A nanobody for the SecDF P1 head subdomain of Rhodoplanes

The target is the SecDF P1 head subdomain domain-containing protein from Rhodoplanes, and the binder is a nanobody.

Target sequence: MRLVVLLAAGTSAAVAEPIWLEVSQAIYGTDQRSGQAVVNFILTTAGREVFARFTAENVGRRIDIRVDGRTMLRPVVREAVNGGVGQIPVATVDEGRVLARRLGAEGARLEVEAAE
Starting nanobody sequence: QVQLVESGGGLVQAGGSLRLSCAASGSLSSFNIAGWYRQAPGKQRELVAAIFKNGKASYADSVKGRFTISRDNAKNTVYLQMNSLKPGDTAVYYCNLNRFYSFDQEGYWGQGTQVTVSS

This is the structural model for those sequences.
């Protein structure tokens, strides 16, 4: 009787690693179309380079944008983002103020990852 | 479609000053973030300065204290005042404007203006 070795699921799954984006500045504001509260952010030169590469590699794909491990939005990348800027929706003005202050603080984790 | 026209570049001696202008064909007040970027030959384009709608600004470490970004919504123009220029500031300078509609990002770039700083 032959031994059947089922190693089918033993493949090394690619470890999805979130990519950290270094933020230079962030402020709360309002989306022009919907009036929804938002946070607008500017990345450092290093954050911009990382984000430009990440978005170029993921055109047409949905991504996760997280702050301190919490998913904030799941946009589809339409084209590479080379300006190093972005926007995060929030539920309220007060949440926007808190998030903007957090993103401007040392140790904040703005992260992106390809979604499945 | 918004068109951006940069001006004010040129040749200047080290220690000199230049003021770059970026005139937008549409309403500047609709843009959340405006910025100046530069690219030297053989290098990647880098952020020099950026400014939010409310006037809060961010600068690269290499230009802090020497450069000032400002925006004039009445004239639909973004400025970069560059003082104490160094040869390392030599680059093509690009204006960039960004606005968002429910996460539809609209970014516009100018054609660039050359700044050359001689020693």
């Amino acid at each position: 009787m032959r031994l059947v070795v089922l190693l089918a699921a033993g493949t090394s799954a690619a470890v999805a690693e979130p990519i950290w984006l270094e933020v230079s500045q962030a402020i709360y504001g309002t989306d022009q179309r919907s009036g929804q509260a938002v946070v607008n952010f500017i990345l450092t030169t290093a954050g911009r380079e990382v984000f430009a590469r990440f978005t170029a590699e993921n055109v047409g794909r949905r991504i996760d944008i997280r702050v301190d491990g919490r998913t904030m939005l799941r946009p589809v990348v339409r084209e590479a983002v080379n300006g190093g800027v972005g926007q995060i929706p929030v539920a309220t003005v007060d949440e926007g103020r808190v998030l903007a202050r957090r993103l401007g603080a040392e140790g904040a984790r703005l992260e992106v990852e390809a979604a499945e | 479609q918004v068109q951006l026209v940069e001006s004010g570049g040129g040749l200047v001696q080290a220690g000199g000053s230049l003021r770059l202008s970026c005139a937008a064909s549409g309403s500047l007040s609709s843009f959340n973030i405006a910025g100046w970027y530069r690219q030297a030959p053989g290098k990647q384009r880098e952020l020099v300065a950026a400014i939010f709608k409310n006037g809060k600004a961010s600068y690269a470490d290499s230009v802090k204290g020497r450069f000032t970004i400002s925006r004039d919504n009445a004239k639909n123009t973004v400025y970069l005042q560059m003082n104490s220029l160094k040869p390392g500031d030599t680059a093509v300078y690009y204006c960039n404007l960004n606005r968002f509609y429910s996460f539809d990002q609209e970014g516009y770039w100018g054609q660039g203006t050359q700044v050359t700083v001689s020693s």

Every structure and every outcome below is computed, not measured: a model generated each interface, and the effect on binding was predicted from it. Residues are numbered in order along each chain as shown.

Q: The starting design is the first template. S30 sits in its first binding loop, CDR1. What does the swap S30->Q do?

A: It is predicted to be tolerated, with affinity about the same as the template's. In the template, the backbone of S30 hydrogen-bonds to target Q32. In the variant, Q30 has no lasting contact with the target, while binder Q44, in the framework, gains a hydrogen bond to target E49. One contact goes and another appears elsewhere, which may be why the balance hardly moves. The template stays unchanged, with S30.

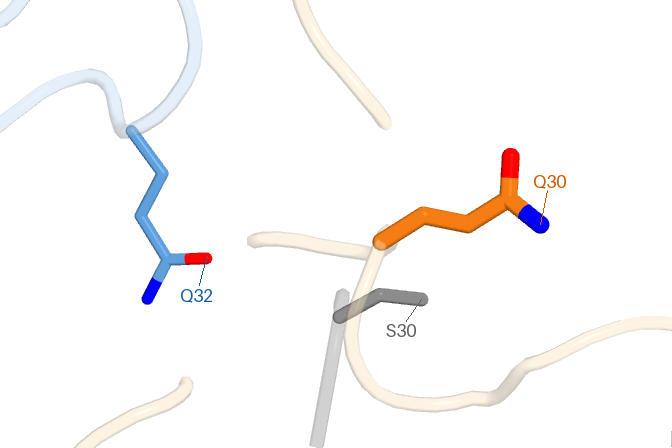
S30->Q in close-up, with the old side chain gray, the new one orange and target residue Q32 blue. Only one of the repeated predictions is pictured each time, with dashes for its possible hydrogen bonds; some don't hold up in repeat predictions, and the text doesn't count them.

Q: F100 lies in CDR3, the third and longest binding loop. How does the variant F100->H compare?

A: It is predicted to destabilize the complex severely. F100 rests against target V85, G86 and Q87, a stretch of strand and adjoining loop. With histidine there, the model no longer settles on a reliable placement, so the new contacts can't be read. Histidine is more polar than phenylalanine and probably gives up some of the greasy contact with V85. The template keeps F100.

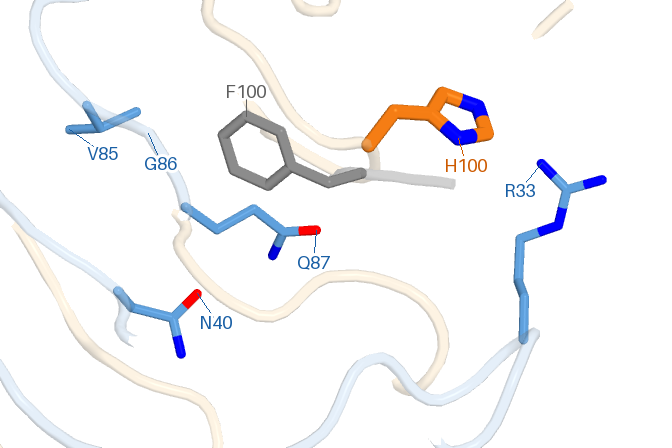
F100->H in close-up, with target residues R33, N40, V85, G86 and Q87.

Q: A50 is a small residue at the start of CDR2, the second binding loop. What happens with A50->W?

A: The variant underperforms the template by a wide margin in silico. A50 makes a modest hydrophobic contact with target I42, which lies in a strand. Tryptophan is also hydrophobic, but it is far larger, and the modelled complex loses its dependable pose. The likely problem is size: a side chain this big may not fit where alanine does. A50 stays in the template.

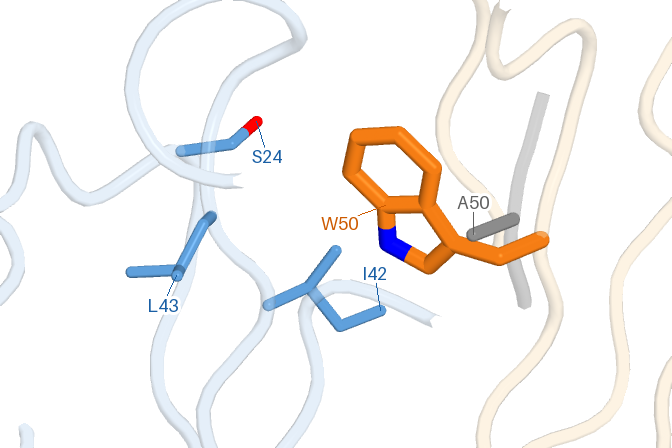
A50->W in close-up, with target residues S24, I42 and L43.

Q: A57 is another small CDR2 residue, further along the loop. What is the effect of A57->I?

A: Predicted affinity is lower, a plain loss. A57 only grazes target Q25 in the template, so there is little direct contact to lose. Even so, the variant has no trustworthy modelled interface. Isoleucine's extra bulk could be disturbing the loop, but the contacts alone don't settle the matter. The template carries on with A57.

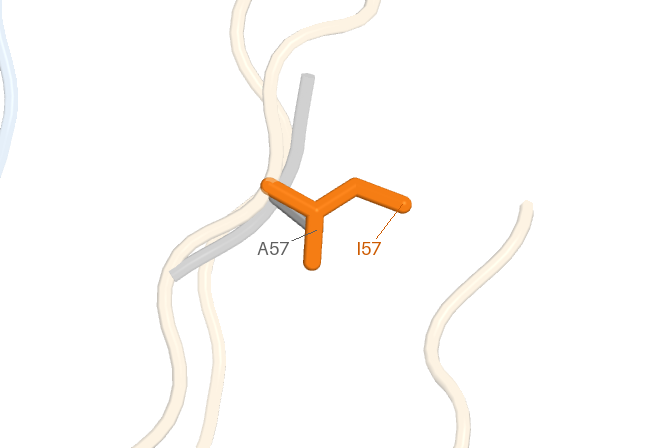
A57->I in close-up, with the variant laid onto the template's pose and no target residue near enough to be drawn.

Q: Y101 follows F100 in CDR3. What does Y101->H change?

A: It is predicted to be advantageous, by a clear margin. Y101 packs against target R33, a positively charged loop residue. H101 keeps that packing and adds a hydrogen bond to the same arginine. Nearby, binder F103 picks up contact with target Q36, while F100 gives up its contact with V85. A smaller, polar aromatic ring that can both pack and hydrogen-bond probably suits R33 better than tyrosine does. This variant becomes the new template, so H101 is carried forward.

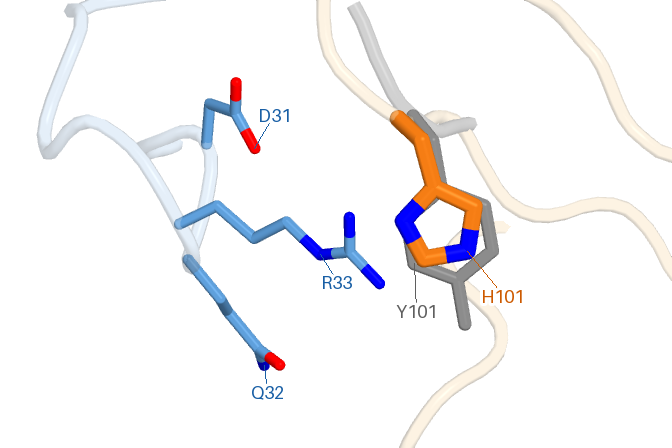
Y101->H in close-up, with target residues D31, Q32 and R33.

Q: F52 is a large aromatic residue in CDR2. Can leucine replace it, as F52->L?

A: The swap is predicted to be highly damaging. In the current template, F52 touches target Q25, A26, I27, N40, F41 and I42, a broad patch spread over neighboring strands. Leucine is hydrophobic too, yet the variant yields no interface the model is sure of. Leucine is smaller and lacks the aromatic ring, so it probably can't cover the same patch. The template retains F52.

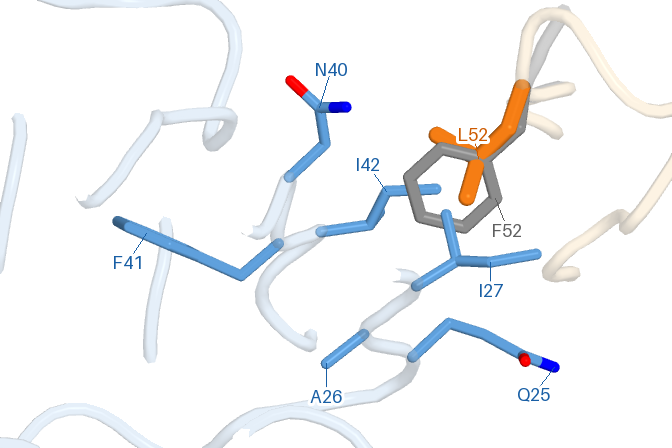
F52->L in close-up, with target residues Q25, A26, I27, N40, F41 and I42.

Q: What if the same position takes a small polar residue, as F52->S?

A: Predicted affinity is again far lower than the template's. Serine would have to replace phenylalanine over that same strand patch, and once more no dependable placement emerges. It has neither the size nor the hydrophobic character of the original side chain, which is the likeliest reason for the loss. F52 remains in place.

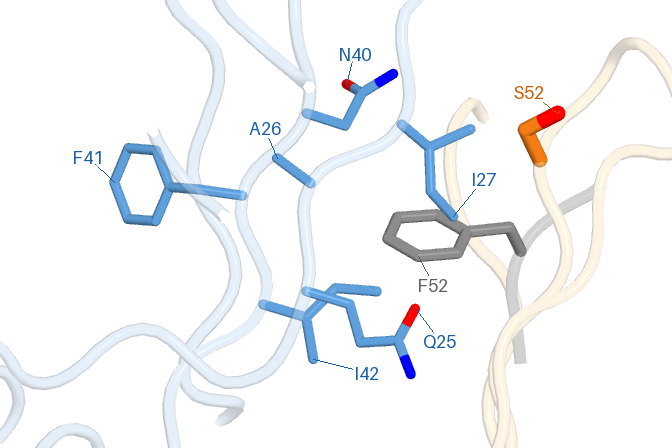
F52->S in close-up, with target residues Q25, A26, I27, N40, F41 and I42.

Q: K53, the next residue in CDR2, carries a positive charge. What does K53->L do?

A: The variant underperforms in silico, though not drastically. K53 has only a glancing contact with target Q32, and L53 packs against it more fully. Other contacts shift both ways. Q44 gains packing on E49, K56 on I27 and F100 on V85; Y37 loses packing on G83, F52 loses F41, and the backbone of A57 loses its hydrogen bond to Q25. More contact at the swapped position therefore doesn't bring a better prediction. One possible reason is that a greasy side chain gains little beside a polar glutamine. The template keeps K53.

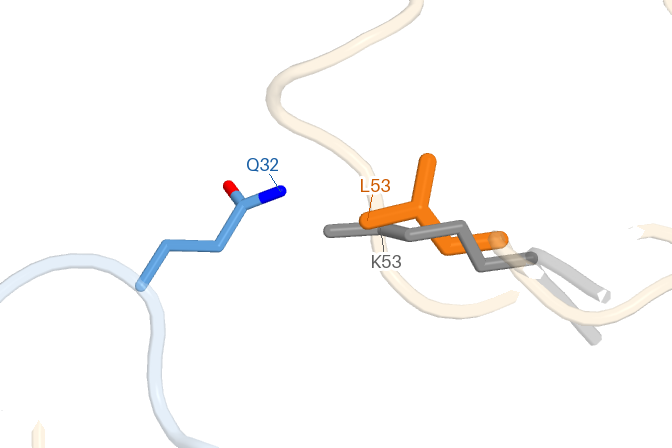
K53->L in close-up, with target residue Q32.

Q: Back at position 52, how does a long, charged side chain fare, as F52->R?

A: It is predicted to destabilize the complex strongly. Arginine is long enough to reach across a surface, but it brings a positive charge to a patch that includes A26, I27, F41 and I42. The model finds no pose it can stand behind. The charge is probably a poor match for those hydrophobic neighbors. F52 is kept in the template.

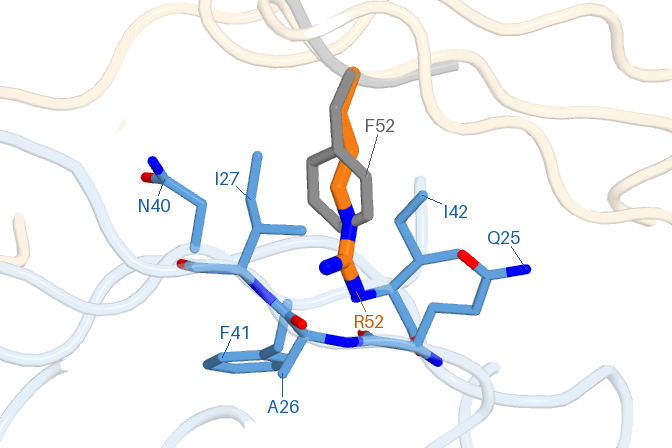
F52->R in close-up, with the variant laid onto the template's pose and target residues Q25, A26, I27, N40, F41 and I42.

Q: S102 sits beside H101 in CDR3. What comes of S102->N?

A: This variant outperforms the template in silico, and clearly so. The contacts don't show why. The backbone of S102 hydrogen-bonds to target D31, and in the variant that bond is gone, with N102 making no lasting contact of its own. The benefit is a prediction without a visible cause at the interface. N102 joins H101 in the new template.

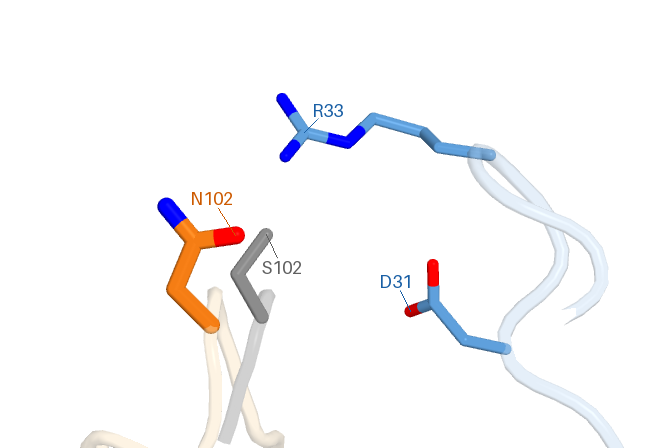
S102->N in close-up, with target residues D31 and R33.

Q: I51 lies in CDR2 between A50 and F52. What does I51->F do?

A: Predicted affinity drops sharply. I51 just brushes target I42, and F51 has no steady contact at all. Elsewhere, Q44 gains packing on target E49 and F52 loses its contact with A26. These are small changes for so large a penalty, so the contacts explain it only in part. Phenylalanine's greater bulk may push on its neighbors in the loop, F52 among them. The template stays with I51.

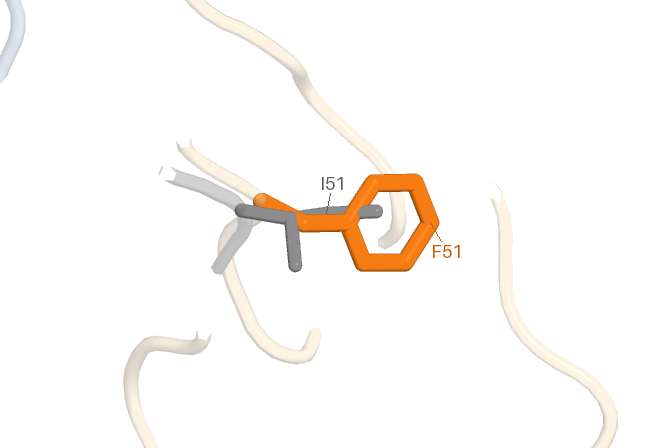
I51->F in close-up, with no target residue near enough to be drawn.

Q: F103 is an aromatic residue further along CDR3. Does a larger aromatic work there, as F103->W?

A: It is predicted to be damaging, to a moderate degree. In the template, F103 packs against target Q36, V38, L73, Q87 and P89. W103 keeps only slight contact with Q87 and P89 and loses the rest. Both side chains are aromatic, so the difference is more likely one of size, with the bulkier ring failing to settle where phenylalanine does. F103 stays.

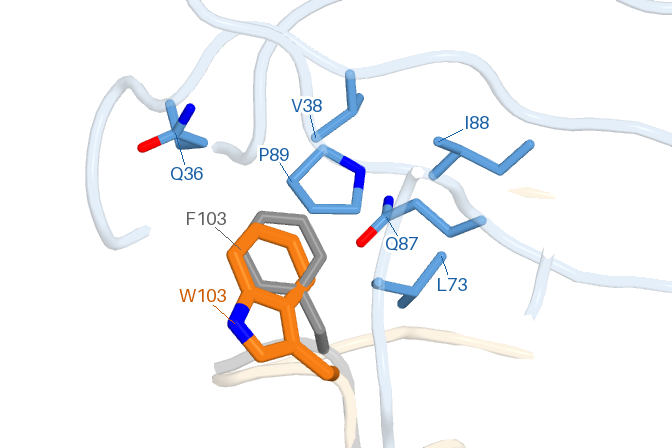
F103->W in close-up, with target residues Q36, V38, L73, Q87, I88 and P89.

Q: N98 is near the start of CDR3. What is the effect of N98->K?

A: The variant falls far behind the template in silico. N98 packs against target V85, and K98 still does. The losses lie elsewhere: I33 no longer touches I42, and F103 drops V38 and Q87, while N54 gains contact with I27. A positive charge beside a hydrophobic valine is probably unwelcome, although the contact itself survives. The template returns to N98.

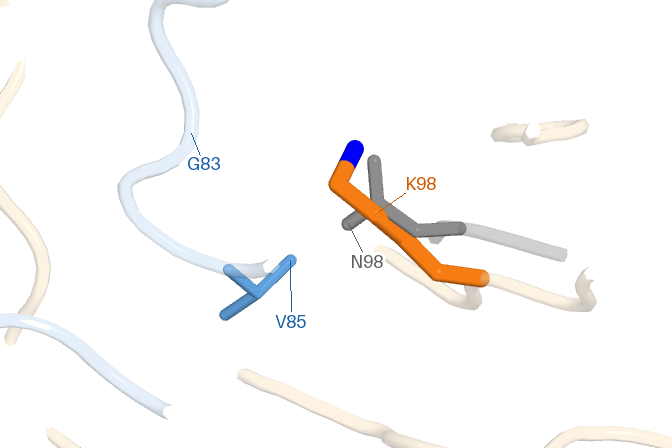
N98->K in close-up, with target residues G83 and V85.

Q: I33 is a hydrophobic residue in CDR1. Can a polar one stand in, as I33->N?

A: The swap is predicted to be severely damaging. I33 packs against two hydrophobic strand residues of the target, I42 and V85. With asparagine, the modelled interface is no longer reliable. A polar side chain is a poor partner for isoleucine and valine, which probably accounts for much of the loss. I33 is retained.

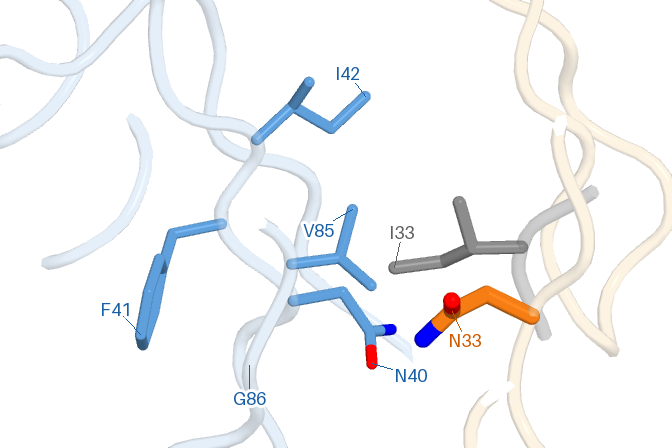
I33->N in close-up, with target residues N40, F41, I42, V85 and G86.

Q: Position 100 comes up again, this time with a larger aromatic. How does F100->W do?

A: Predicted affinity is lower, by a plain margin. W100 holds on to the template's contacts with target G86 and Q87. The variant even gains a salt bridge between binder E106 and target R33, though F52 loses its touch on F41. Since the direct contacts are unchanged, they don't explain the result; tryptophan's extra size is a plausible cause. The template keeps F100.

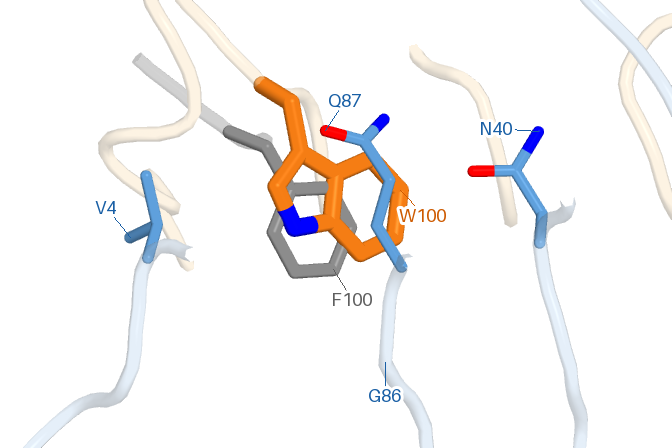
F100->W in close-up, with target residues V4, N40, G86 and Q87.

Q: What about a smaller hydrophobic side chain at the same place, F100->L?

A: It is predicted to stabilize the complex, a clear gain. L100 still packs on target G86 and Q87, and its backbone now hydrogen-bonds to Q87. Its neighbors gain too: H101 forms a hydrogen bond to D31, while N102 packs on P89 and its backbone bonds to Q87. In exchange, the backbone of A57 loses its bond to Q25, and F103 loses V38 and Q87. Leucine is hydrophobic but less bulky than phenylalanine, which may let this part of CDR3 sit closer to the target. L100 enters the new template, alongside H101 and N102.

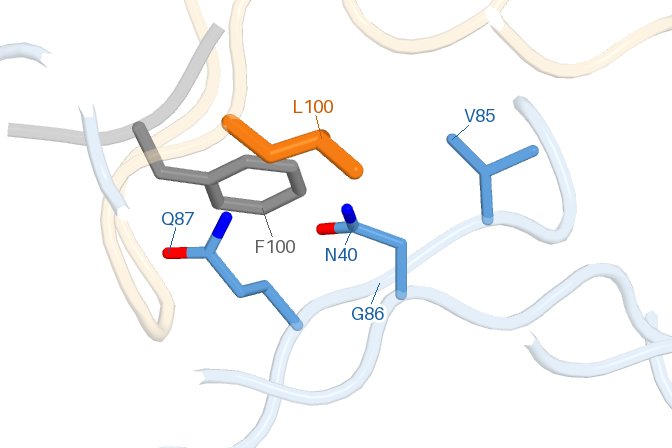
F100->L in close-up, with target residues N40, V85, G86 and Q87.

Q: Position 98 also gets a second swap. What does N98->W bring?

A: The variant outperforms the template in silico by a clear margin. W98 keeps the packing on target V85 and extends it to G83. Away from the swap, the side chain of K56 gains a hydrogen bond to the backbone of A26, and E106 forms a salt bridge with R33. A large, mostly hydrophobic ring likely makes better use of the surface around V85 than asparagine does. W98 is carried forward, completing the best design of the series.

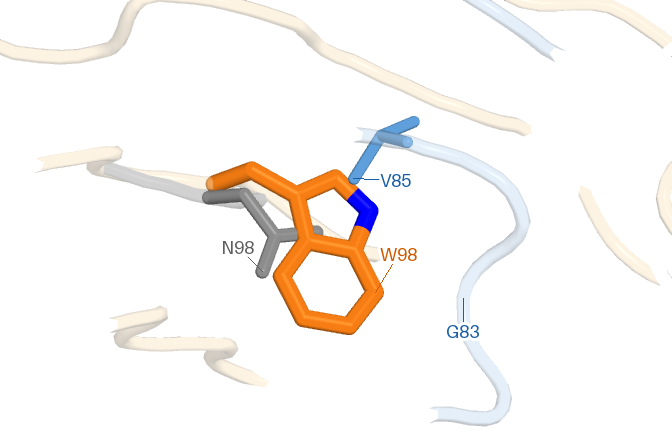
N98->W in close-up, with target residues G83 and V85.

Q: What is the best design overall, and how does it compare with the start?

A: It is the last variant, which combines N98->W, F100->L, Y101->H and S102->N. Its predicted affinity is far higher than the starting design's, and its modelled interface is a confident one. F103, never changed, now packs against target F51, I63, I65, P75, V77 and V81, a different set from the one it touches at the start.

Final nanobody sequence: QVQLVESGGGLVQAGGSLRLSCAASGSLSSFNIAGWYRQAPGKQRELVAAIFKNGKASYADSVKGRFTISRDNAKNTVYLQMNSLKPGDTAVYYCNLWRLHNFDQEGYWGQGTQVTVSS

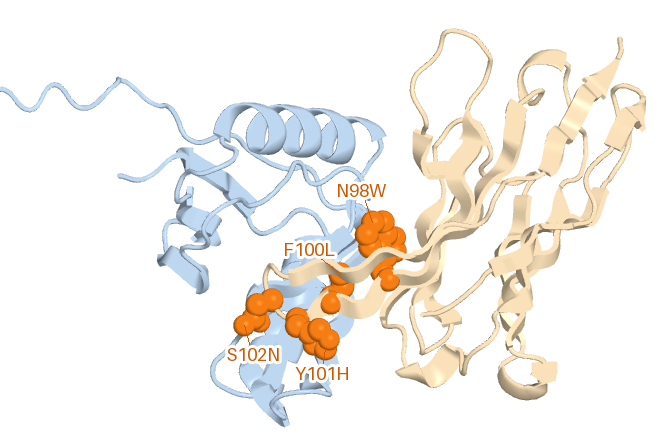
The whole final complex, with the target pale blue, the binder pale orange and the side chains that differ from the start shown as orange spheres.

Q: What does this target want from a binder?

A: The predictions favor a hydrophobic core built from CDR1 and CDR2. Binder I33 faces target I42 and V85, and asparagine there is predicted to be very costly. F52 covers the patch from Q25 to I27 and from N40 to I42; leucine, serine and arginine all fare far worse, so a large aromatic looks like the safest choice. Nearby, space seems tight. A50 and A57 are best left small, and I51 is best left as isoleucine, judging from the single bulkier swap tried at each. K53 is also better kept than changed to leucine.

In CDR3, the predictions favor side chains matched closely to their spots. Position 98, beside V85 and G83, does well with tryptophan and badly with lysine. Position 100, against G86 and Q87, prefers leucine to phenylalanine, while tryptophan and histidine do worse than phenylalanine. Position 101 meets the charged R33, where histidine can both pack and hydrogen-bond. Position 102 favors asparagine over serine, for reasons the contacts leave open. Position 103 favors phenylalanine over tryptophan.

The things to avoid are polar or charged side chains facing the hydrophobic strand residues, and extra bulk where a smaller side chain already fits. Contact alone is a weak guide, since some variants keep or gain contacts and are still predicted to bind less well. Position 30 appears forgiving, at least toward glutamine. K56 and S58 also contact the target, around Q25 and S24, but neither was varied, so their importance remains untested even in the model.